A minibinder for a ribonuclease P protein

The surface covered by the binder lay mainly across the β-strands of the ribonuclease P protein component from the Parcubacteria group, extending onto neighboring helices and loops. It offered exposed aromatic and aliphatic side chains among polar and charged ones, many of them basic.

Target sequence: MLNAINRLTKKRDIQAVFKKGRWQDAPFLTIKFLLSQGHASRFCFSISNKVSKLAIKRNLIKRRLRHAIRELLPQIKIGYDVVAIVKPEIIKASYQEIEQALEQALRQAGLLSC

Starting minibinder, 70 residues: SRKELEKFAKEALKKGEVERFEPIPEKYYSSDEEFLLYKLSKARRAGFSKKEIDKLIKDLLDMMEELENQ

In silico complex, binder last:
């Protein structure tokens, strides 16, 4: 479960990431991210119907991504707003593959402390 | 906008800009235009057909539009 302080939810803040953020591509997902000057980094997950038409499957993917972020959180720099856009290939990915892909994206974007 | 990005992608293909762009996987991209060039350059180097490139453009523009409408 991802704490509320790490959830990017306000439309204005999501739009800022979309408009001003930078792109980082990775396996299974792409991130767009922006330095927000907040006290914590915040995450939003975008899962299109093109990934799956079944809400149950989209919700499962979202829960796995939130769990992966929670596990990575001690390594993540503060003050970033991040939108993670999943690719259809994520359907076939294991949890470990999803966590590794997310870690790779964050590391390449310079959002990890080490 | 979608229309502006679609025009950019078509011009980049027509002018050979996609072929000249070096797609670096470890790099993040500051603009939607550069990200499009990156994705299209990767696809071109992987041997995607014109039909596959046209589909990729549509899929990328759909994704960006969905984000804008979030």
């Amino acid at each position: 479960m991802l704490n509320a302080i790490n959830r990017l939810t306000k439309k204005r803040d999501i739009q800022a990431v979309f408009k001003k953020g930078r792109w980082q591509d990775a396996p299974f997902l792409t991130i767009k991210f922006l330095l927000s000057q907040g006290h914590a980094s915040r995450f939003c997950f975008s899962i299109s119907n093109k990934v799956s038409k079944l809400a149950i499957k989209r919700n499962l993917i979202k829960r796995r991504l939130r769990h992966a972020i929670r596990e990575l959180l001690p390594q993540i720099k503060i003050g970033y707003d991040v939108v993670a856009i999943v690719k259809p290939e994520i359907i076939k990915a294991s949890y470990q593959e999803i966590e590794q892909a997310l870690e790779q994206a964050l590391r390449q974007a310079g959002l990890l402390s080490c | 906008s979608r229309k502006e990005l679609e025009k950019f992608a078509k011009e980049a293909l027509k002018k050979g800009e996609v072929e000249r762009f070096e797609p670096i996987p470890e790099k993040y991209y500051s603009s939607d235009e550069e990200f499009l060039l990156y994705k299209l350059s990767k696809a071109r180097r992987a041997g995607f057909s014109k039909k596959e490139i046209d589909k990729l453009i549509k899929d990328l523009l759909d994704m960006m539009e969905e984000l804008e409408n979030q």

The binder met this surface with its second and third helices and the loop preceding the second. All structures and binding outcomes described here were computed, and none was measured. Each trial made one or two swaps in the parent, meaning the best design up to that point.

1. The first trial put arginine in place of binder Tyr29 and tyrosine in place of Phe35. Tyr29 had shared a backbone hydrogen bond with target Trp23, while Phe35 had rested against target Trp23, Asp25 and Thr30. The calculation disfavored the pair. It yielded no reliable bound structure, and neither swap could be blamed individually.

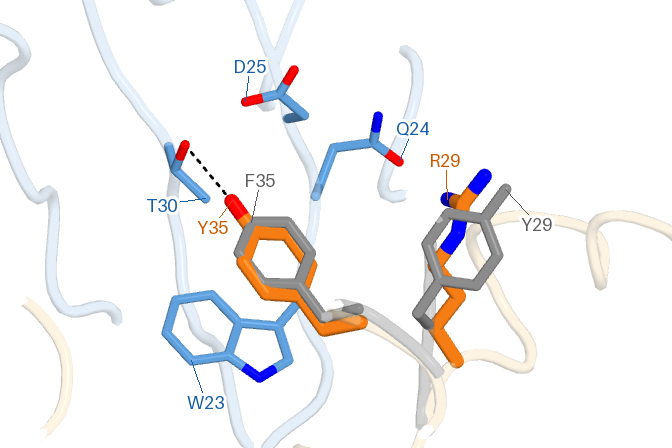
Arginine in place of binder Tyr29 and tyrosine in place of Phe35 near target Trp23, Gln24, Asp25 and Thr30, with old side chains gray, new ones orange and target residues blue. Only one of the repeated predictions is pictured each time, with dashes for its possible hydrogen bonds; the text counts only contacts that most of the models share.

2. Tryptophan in place of binder Tyr29, the backbone partner of target Trp23, was tried alone. It was predicted to destabilize the complex, and the binder's placement became uncertain. Since either residue could supply the same backbone bond, the tyrosine side chain may have mattered for the shape of the loop.

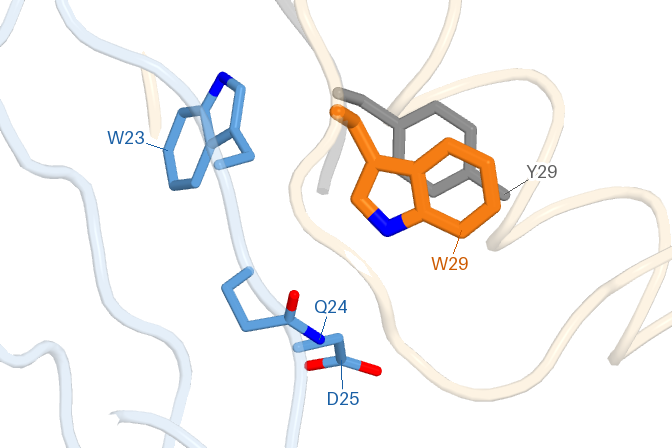
Tryptophan in place of binder Tyr29, near target Trp23, Gln24 and Asp25.

3. Phenylalanine in place of binder Tyr28 was combined with leucine in place of Phe35. Tyr28 had hydrogen-bonded to target Arg22 and lain against it, Gln24, Phe33 and Ala109; Phe35 had covered target Trp23, Asp25 and Thr30. The variant was disfavored by the calculation and could not be positioned with confidence. Losing either the hydroxyl or the ring beside target Trp23 might have been responsible.

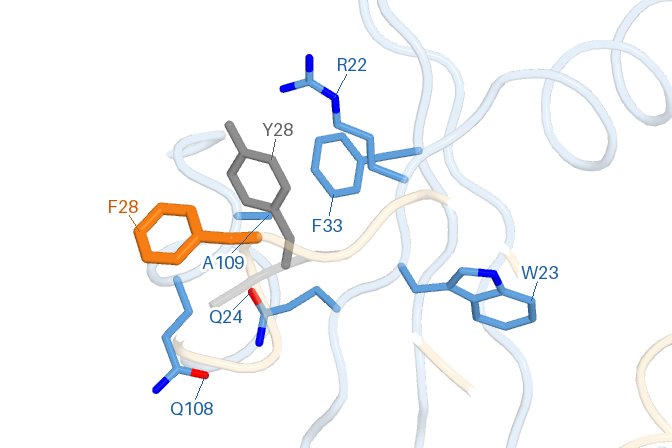
Phenylalanine in place of binder Tyr28, overlaid on the parent's pose near target Arg22, Gln24, Phe33 and Ala109.

4. Glutamate was put in place of binder Ser30, a loop residue that only grazed target Gly21 and Arg22. Predicted stability was essentially unchanged, and the starting design remained the parent. Glu30 lay against target Arg22 and formed a salt bridge, whose benefit may have been offset by the cost of desolvating and ordering the side chains.

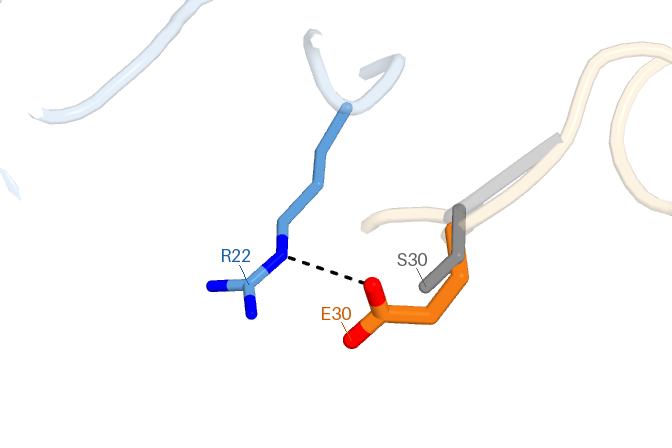
Glutamate in place of binder Ser30, beside target Arg22.

5. The binder's loop received aspartate in place of Glu26, which had brushed target Gln24 and Gln108, and threonine in place of Tyr28, which had contacted target Arg22, Gln24, Phe33 and Ala109. The calculation favored this design, and it became the parent. Asp26 sat against target Gln108 and hydrogen-bonded to it, while Thr28 kept the tyrosine's contacts, including the hydrogen bond to target Arg22. Shorter polar side chains perhaps fitted this loop more closely to the target, although their contributions were not separated.

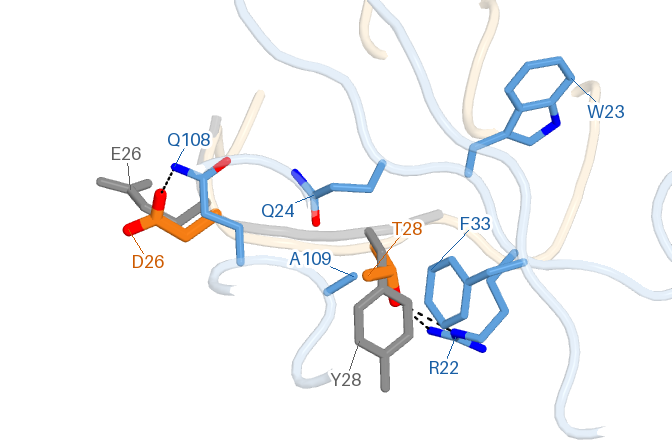
Aspartate in place of binder Glu26 and threonine in place of Tyr28, near target Arg22, Gln24, Phe33 and Gln108.

6. Asparagine in place of Asp32, in the binder's second helix, accompanied arginine in place of Glu66, in its third. Asp32 had hydrogen-bonded to target Trp23 and formed a salt bridge with target Lys32; Glu66 had hydrogen-bonded to target Ser48. The pair was predicted to stabilize the complex greatly, and both swaps were carried forward. Asn32 kept the Trp23 bond and traded the salt bridge for packing against target Phe18, while Arg66 bonded to target Ser46 and lay along Ser48. Binder Phe35 gained contact with target Asp25, and binder Pro25 lost its backbone bond to target Gln24. A neutral amide may have been easier to bury beside aromatic rings, and arginine's reach may have helped, but neither swap was tested alone.

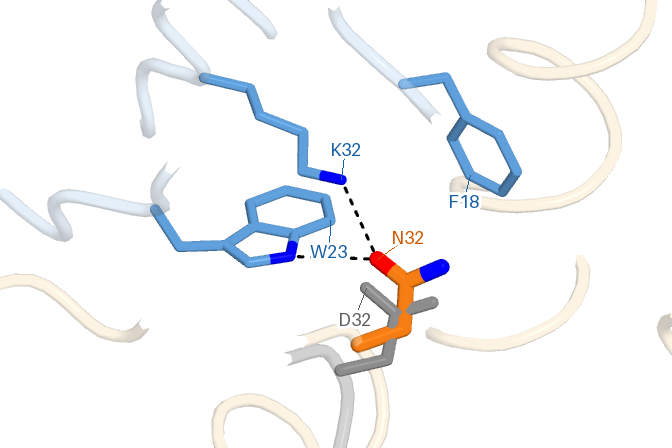
Asparagine in place of binder Asp32, among target Phe18, Trp23 and Lys32.

7. Valine went in place of binder Lys27, which scarcely reached target Trp23 and Gln24, and phenylalanine in place of Leu67, then nestled against target Phe18 and Val83. The calculation strongly disfavored the result. Val27 remained peripheral, Phe67 met target Phe18 and Ser46, and binder Glu68 lost its contact with that phenylalanine. The ring may have been too bulky for the site, or the branched valine may have strained the loop.

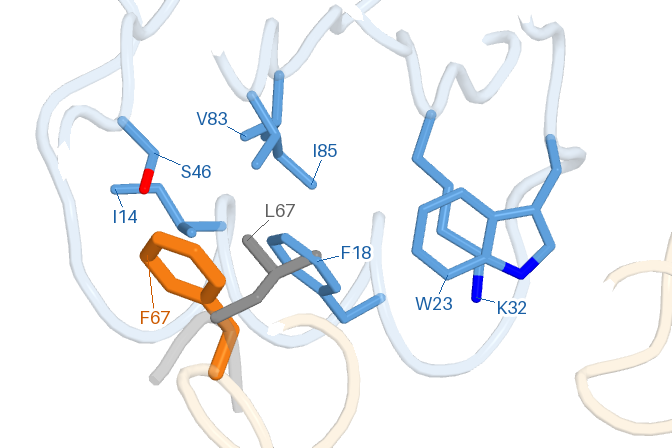
Phenylalanine in place of binder Leu67, near target Phe18, Ser46, Val83 and Ile85.

8. Tyrosine was introduced in place of both binder Lys27, at the fringe of target Trp23 and Gln24, and binder Asn32, which engaged target Phe18 and Trp23. A large destabilization was predicted, with no dependable geometry for the complex. Crowding at binder position 32 was a plausible but untested cause.

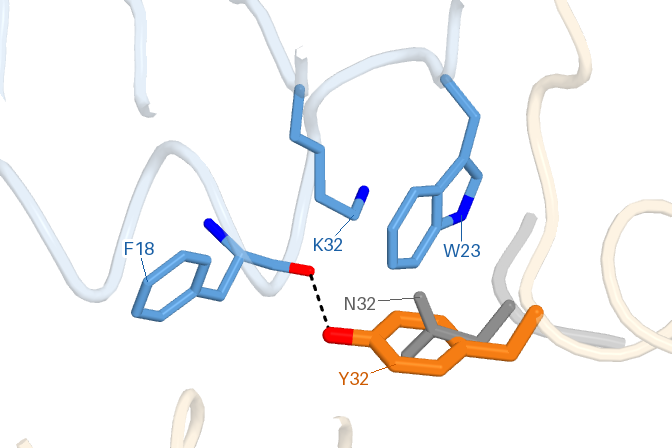
Tyrosine in place of binder Asn32, among target Phe18, Trp23 and Lys32.

9. This trial put glutamate in place of binder Tyr29 and Asn32, both hydrogen-bonded to target Trp23, the latter also touching target Phe18. It was heavily disfavored by the calculation, which left the binding mode unresolved. Returning a charge to the aromatic patch could have been costly, as could removing the loop tyrosine.

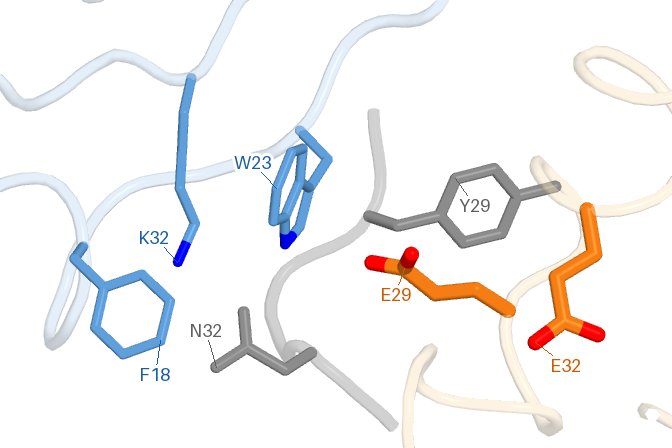
Glutamate in place of binder Tyr29 and Asn32, overlaid on the parent's pose near target Phe18, Trp23 and Lys32.

10. Glutamate in place of binder Ser30, still only skimming target Gly21 and Arg22, was tried in the current parent. The swap was predicted to stabilize the complex and was kept. Glu30 again packed and paired with target Arg22. Binder Asp26 gained a backbone hydrogen bond to target Gln24, and binder Asn32 a bond to the backbone of target Phe18. Binder Thr28 moved its hydrogen bond from target Arg22 to Gln24 and ceased packing against Gln24 and Ala109. The contrast with trial 4 suggested that the value of this salt bridge depended on the swaps adopted in between.

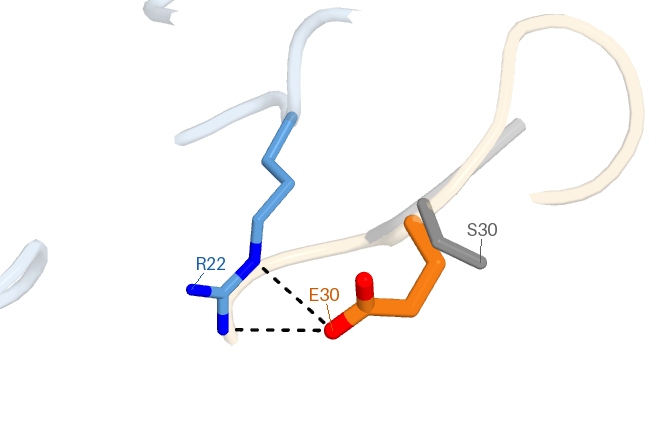
Glutamate in place of binder Ser30, beside target Arg22.

11. Lysine was put in place of binder Leu67, which in the new parent rested on target Ile85. The calculation disfavored it by a wide margin. Lys67 lay against target Phe18 instead, binder Asn32 lost its hold on that residue, and binder Asp26 lost its backbone bond to target Gln24. A charged amine probably suited this hydrophobic patch poorly.

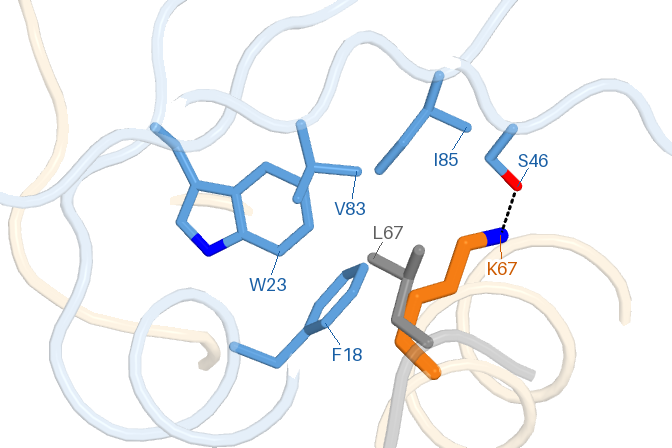
Lysine in place of binder Leu67, near target Phe18, Val83 and Ile85.

12. Arginine in place of binder Lys27, marginal to target Trp23 and Gln24, was paired with threonine in place of binder Tyr38, which had packed against and hydrogen-bonded to target Asp25. Together they were predicted to destabilize the complex severely. Arg27 stayed marginal and Thr38 made no consistent contact. Binder Asp26 lost its links to target Gln24 and Gln108, although binder Tyr29 and Leu67 gained packing against target Trp23 and Val83, respectively. Threonine was probably too short to reach target Asp25, but the loop swap may also have contributed.

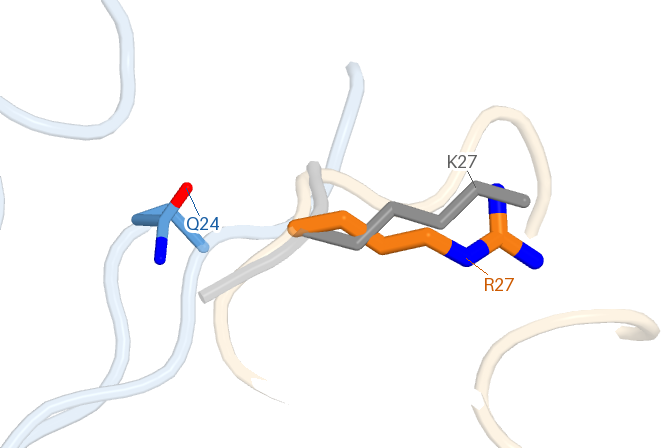
Arginine in place of binder Lys27, beside target Gln24.

13. The binder next received isoleucine in place of Asp26, a hydrogen-bond partner of target Gln24 and Gln108, and glutamine in place of Asn32, then bonded to target Phe18, Trp23 and Lys32. The calculation strongly disfavored the variant and gave no trustworthy arrangement. Isoleucine could offer no side-chain hydrogen bond, and glutamine's extra methylene may have carried the amide past its partners.

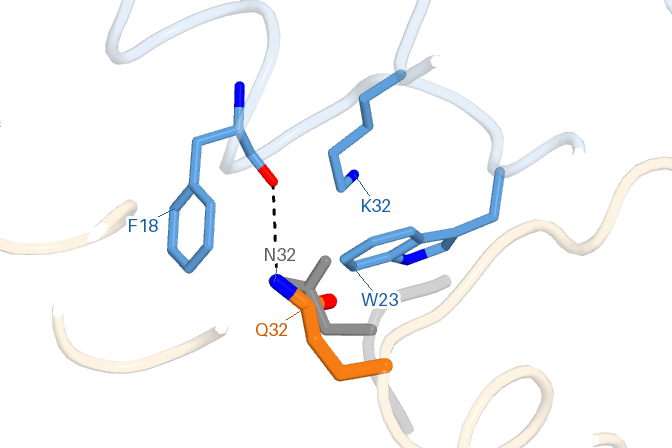
Glutamine in place of binder Asn32, among target Phe18, Trp23 and Lys32.

14. Isoleucine in place of Leu5, in the binder's first helix and in faint contact with target Phe18, came with glutamine in place of binder Asp62, which had formed a salt bridge with target Lys50. The pair was predicted to destabilize the complex. Ile5 remained peripheral, and Gln62 hydrogen-bonded to Lys50. Binder Leu67 gained contact with target Phe18, and binder Lys58 was no longer near the like charge of target Lys50. Losing the ion pair may have outweighed these changes, though isoleucine could also have disturbed the binder's fold.

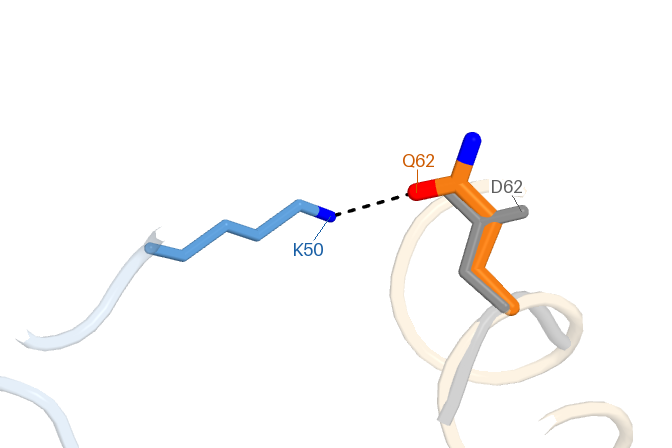
Glutamine in place of binder Asp62, beside target Lys50.

15. Phenylalanine was tried in place of binder Ser31, a loop residue with only glancing contact to target Trp23. The swap was sharply disfavored by the calculation, and no convincing complex emerged. The contacts did not explain this, although the entrance to the second helix may have needed a small or polar residue.

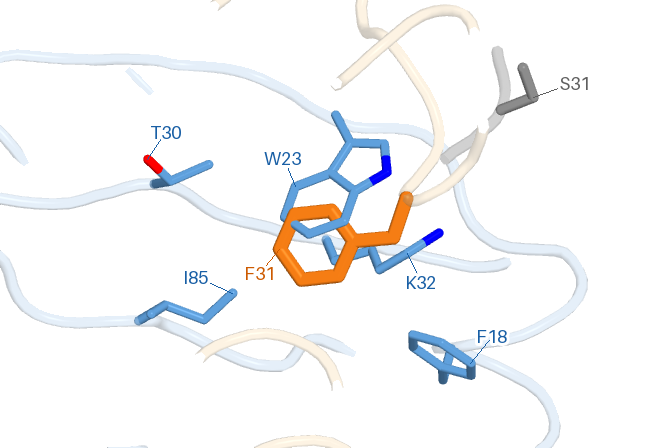
Phenylalanine in place of binder Ser31, overlaid on the parent's pose near target Phe18, Trp23 and Lys32.

16. Arginine in place of binder Tyr29, whose backbone paired with target Trp23, was now tested alone. It was predicted to destabilize the complex greatly. That backbone bond survived, but hydrogen bonds from binder Asp26, Asn32 and Tyr38 to target Gln24, Phe18 and Asp25, respectively, disappeared. Together with trial 2, this suggested that tyrosine helped hold the loop and adjoining helix in position.

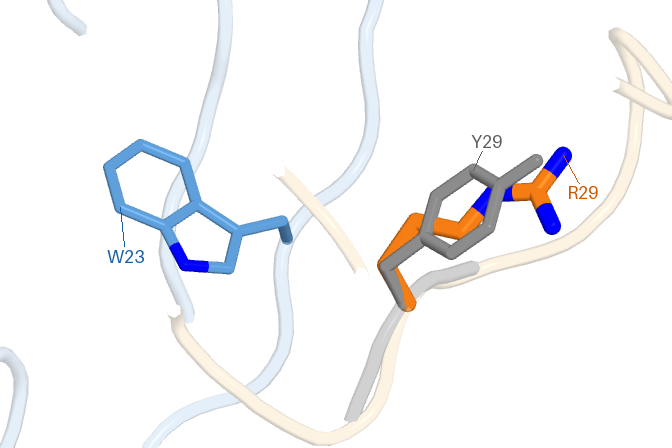
Arginine in place of binder Tyr29, beside target Trp23.

17. Leucine went in place of binder Thr28 and tyrosine in place of Glu30. Thr28 had touched target Arg22 and Phe33 and bonded to Gln24, while Glu30 had paired with Arg22. The calculation strongly disfavored the combination. Leu28 hardly met the target, Tyr30 formed the backbone bond to target Trp23, and binder Tyr29 moved onto target Phe33. Binder Asp26 lost target Gln24 and Gln108, while binder Leu67 gained target Phe18 and Val83. The loop appeared to have slipped by one residue along the target strand.

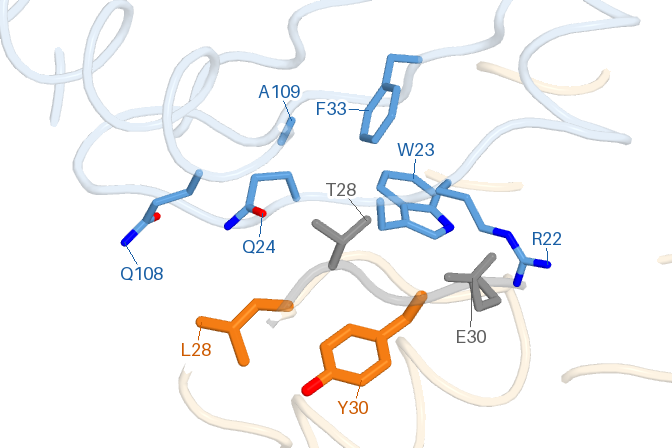
Leucine in place of binder Thr28 and tyrosine in place of Glu30, near target Arg22, Trp23, Gln24 and Phe33.

18. Lysine in place of binder Thr28, the neighbor of target Arg22, Gln24 and Phe33, was joined by threonine in place of binder Asp62, the salt-bridge partner of target Lys50. The predicted destabilization was large. Lys28 packed against target Phe33 and Ala109 but brought its positive charge close to Arg22, and Thr62 had no lasting contact. Binder Asp26 and Asn32 also lost their bonds to target Gln24 and Phe18. Both swaps probably worsened the charge match with this basic surface.

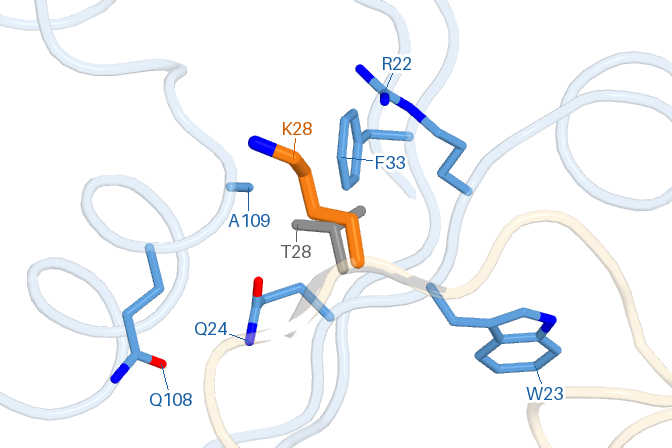
Lysine in place of binder Thr28, near target Arg22, Gln24, Phe33 and Ala109.

19. Histidine was put in place of binder Tyr38, which bonded to target Asp25, and lysine in place of binder Glu68, which lay against target Phe18 and made a backbone hydrogen bond to target Gln15. The pair was heavily disfavored by the calculation. Lys68 preserved the glutamate's contacts, whereas His38 scarcely reached Asp25. Binder Asp26, Thr28 and Asn32 lost hydrogen bonds, despite added packing by Thr28 and Leu67. Histidine's shorter reach was a likely cause, though the charge reversal could not be excluded.

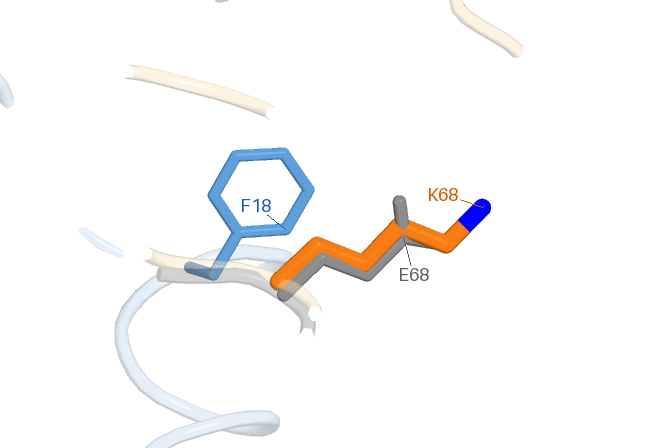
Lysine in place of binder Glu68, beside target Phe18.

The best design overall came from trial 10 and was strongly favored by the calculation over the start. It carried Asp26, Thr28, Glu30, Asn32 and Arg66, and its interface was predicted with confidence.

Final sequence: SRKELEKFAKEALKKGEVERFEPIPDKTYESNEEFLLYKLSKARRAGFSKKEIDKLIKDLLDMMERLENQ

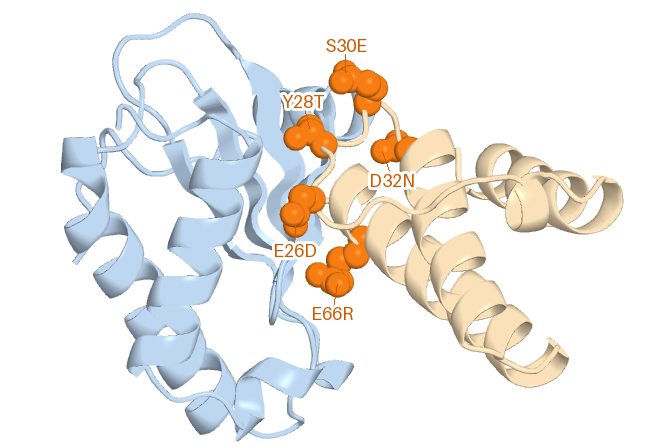
The whole final complex, with the target pale blue, the binder pale orange and side chains that differ from the start as orange spheres.

Against this target, the predictions favored a largely polar binder loop running along the strand from target Arg22 to Gln24. Aspartate at binder position 26 reached target Gln108, threonine at 28 lay beside target Arg22 and Phe33, and tyrosine at 29 paired its backbone with target Trp23. Glutamate at 30 met target Arg22, but helped only once the other retained swaps were present.

In the helices, the preferred design placed a short neutral amide at binder position 32 against target Phe18 and Trp23, and arginine at 66 against target Ser46 and Ser48, two choices supported only as a pair. Binder Phe35 and Leu67, with the untested Met63 and Met64, covered the hydrophobic patch of target Phe18, Trp23 and Ile85. Binder Tyr38 and Lys39 engaged target Asp25, and binder Asp59 and Asp62 balanced target Lys50.

The clearest things to avoid, from predictions for single swaps, were tryptophan or arginine at binder position 29, phenylalanine at 31 and lysine at 67. Paired swaps argued less directly against leucine or lysine at 28, larger residues at 32 or 67, shorter ones at 38, and removal of the negative charge at 62.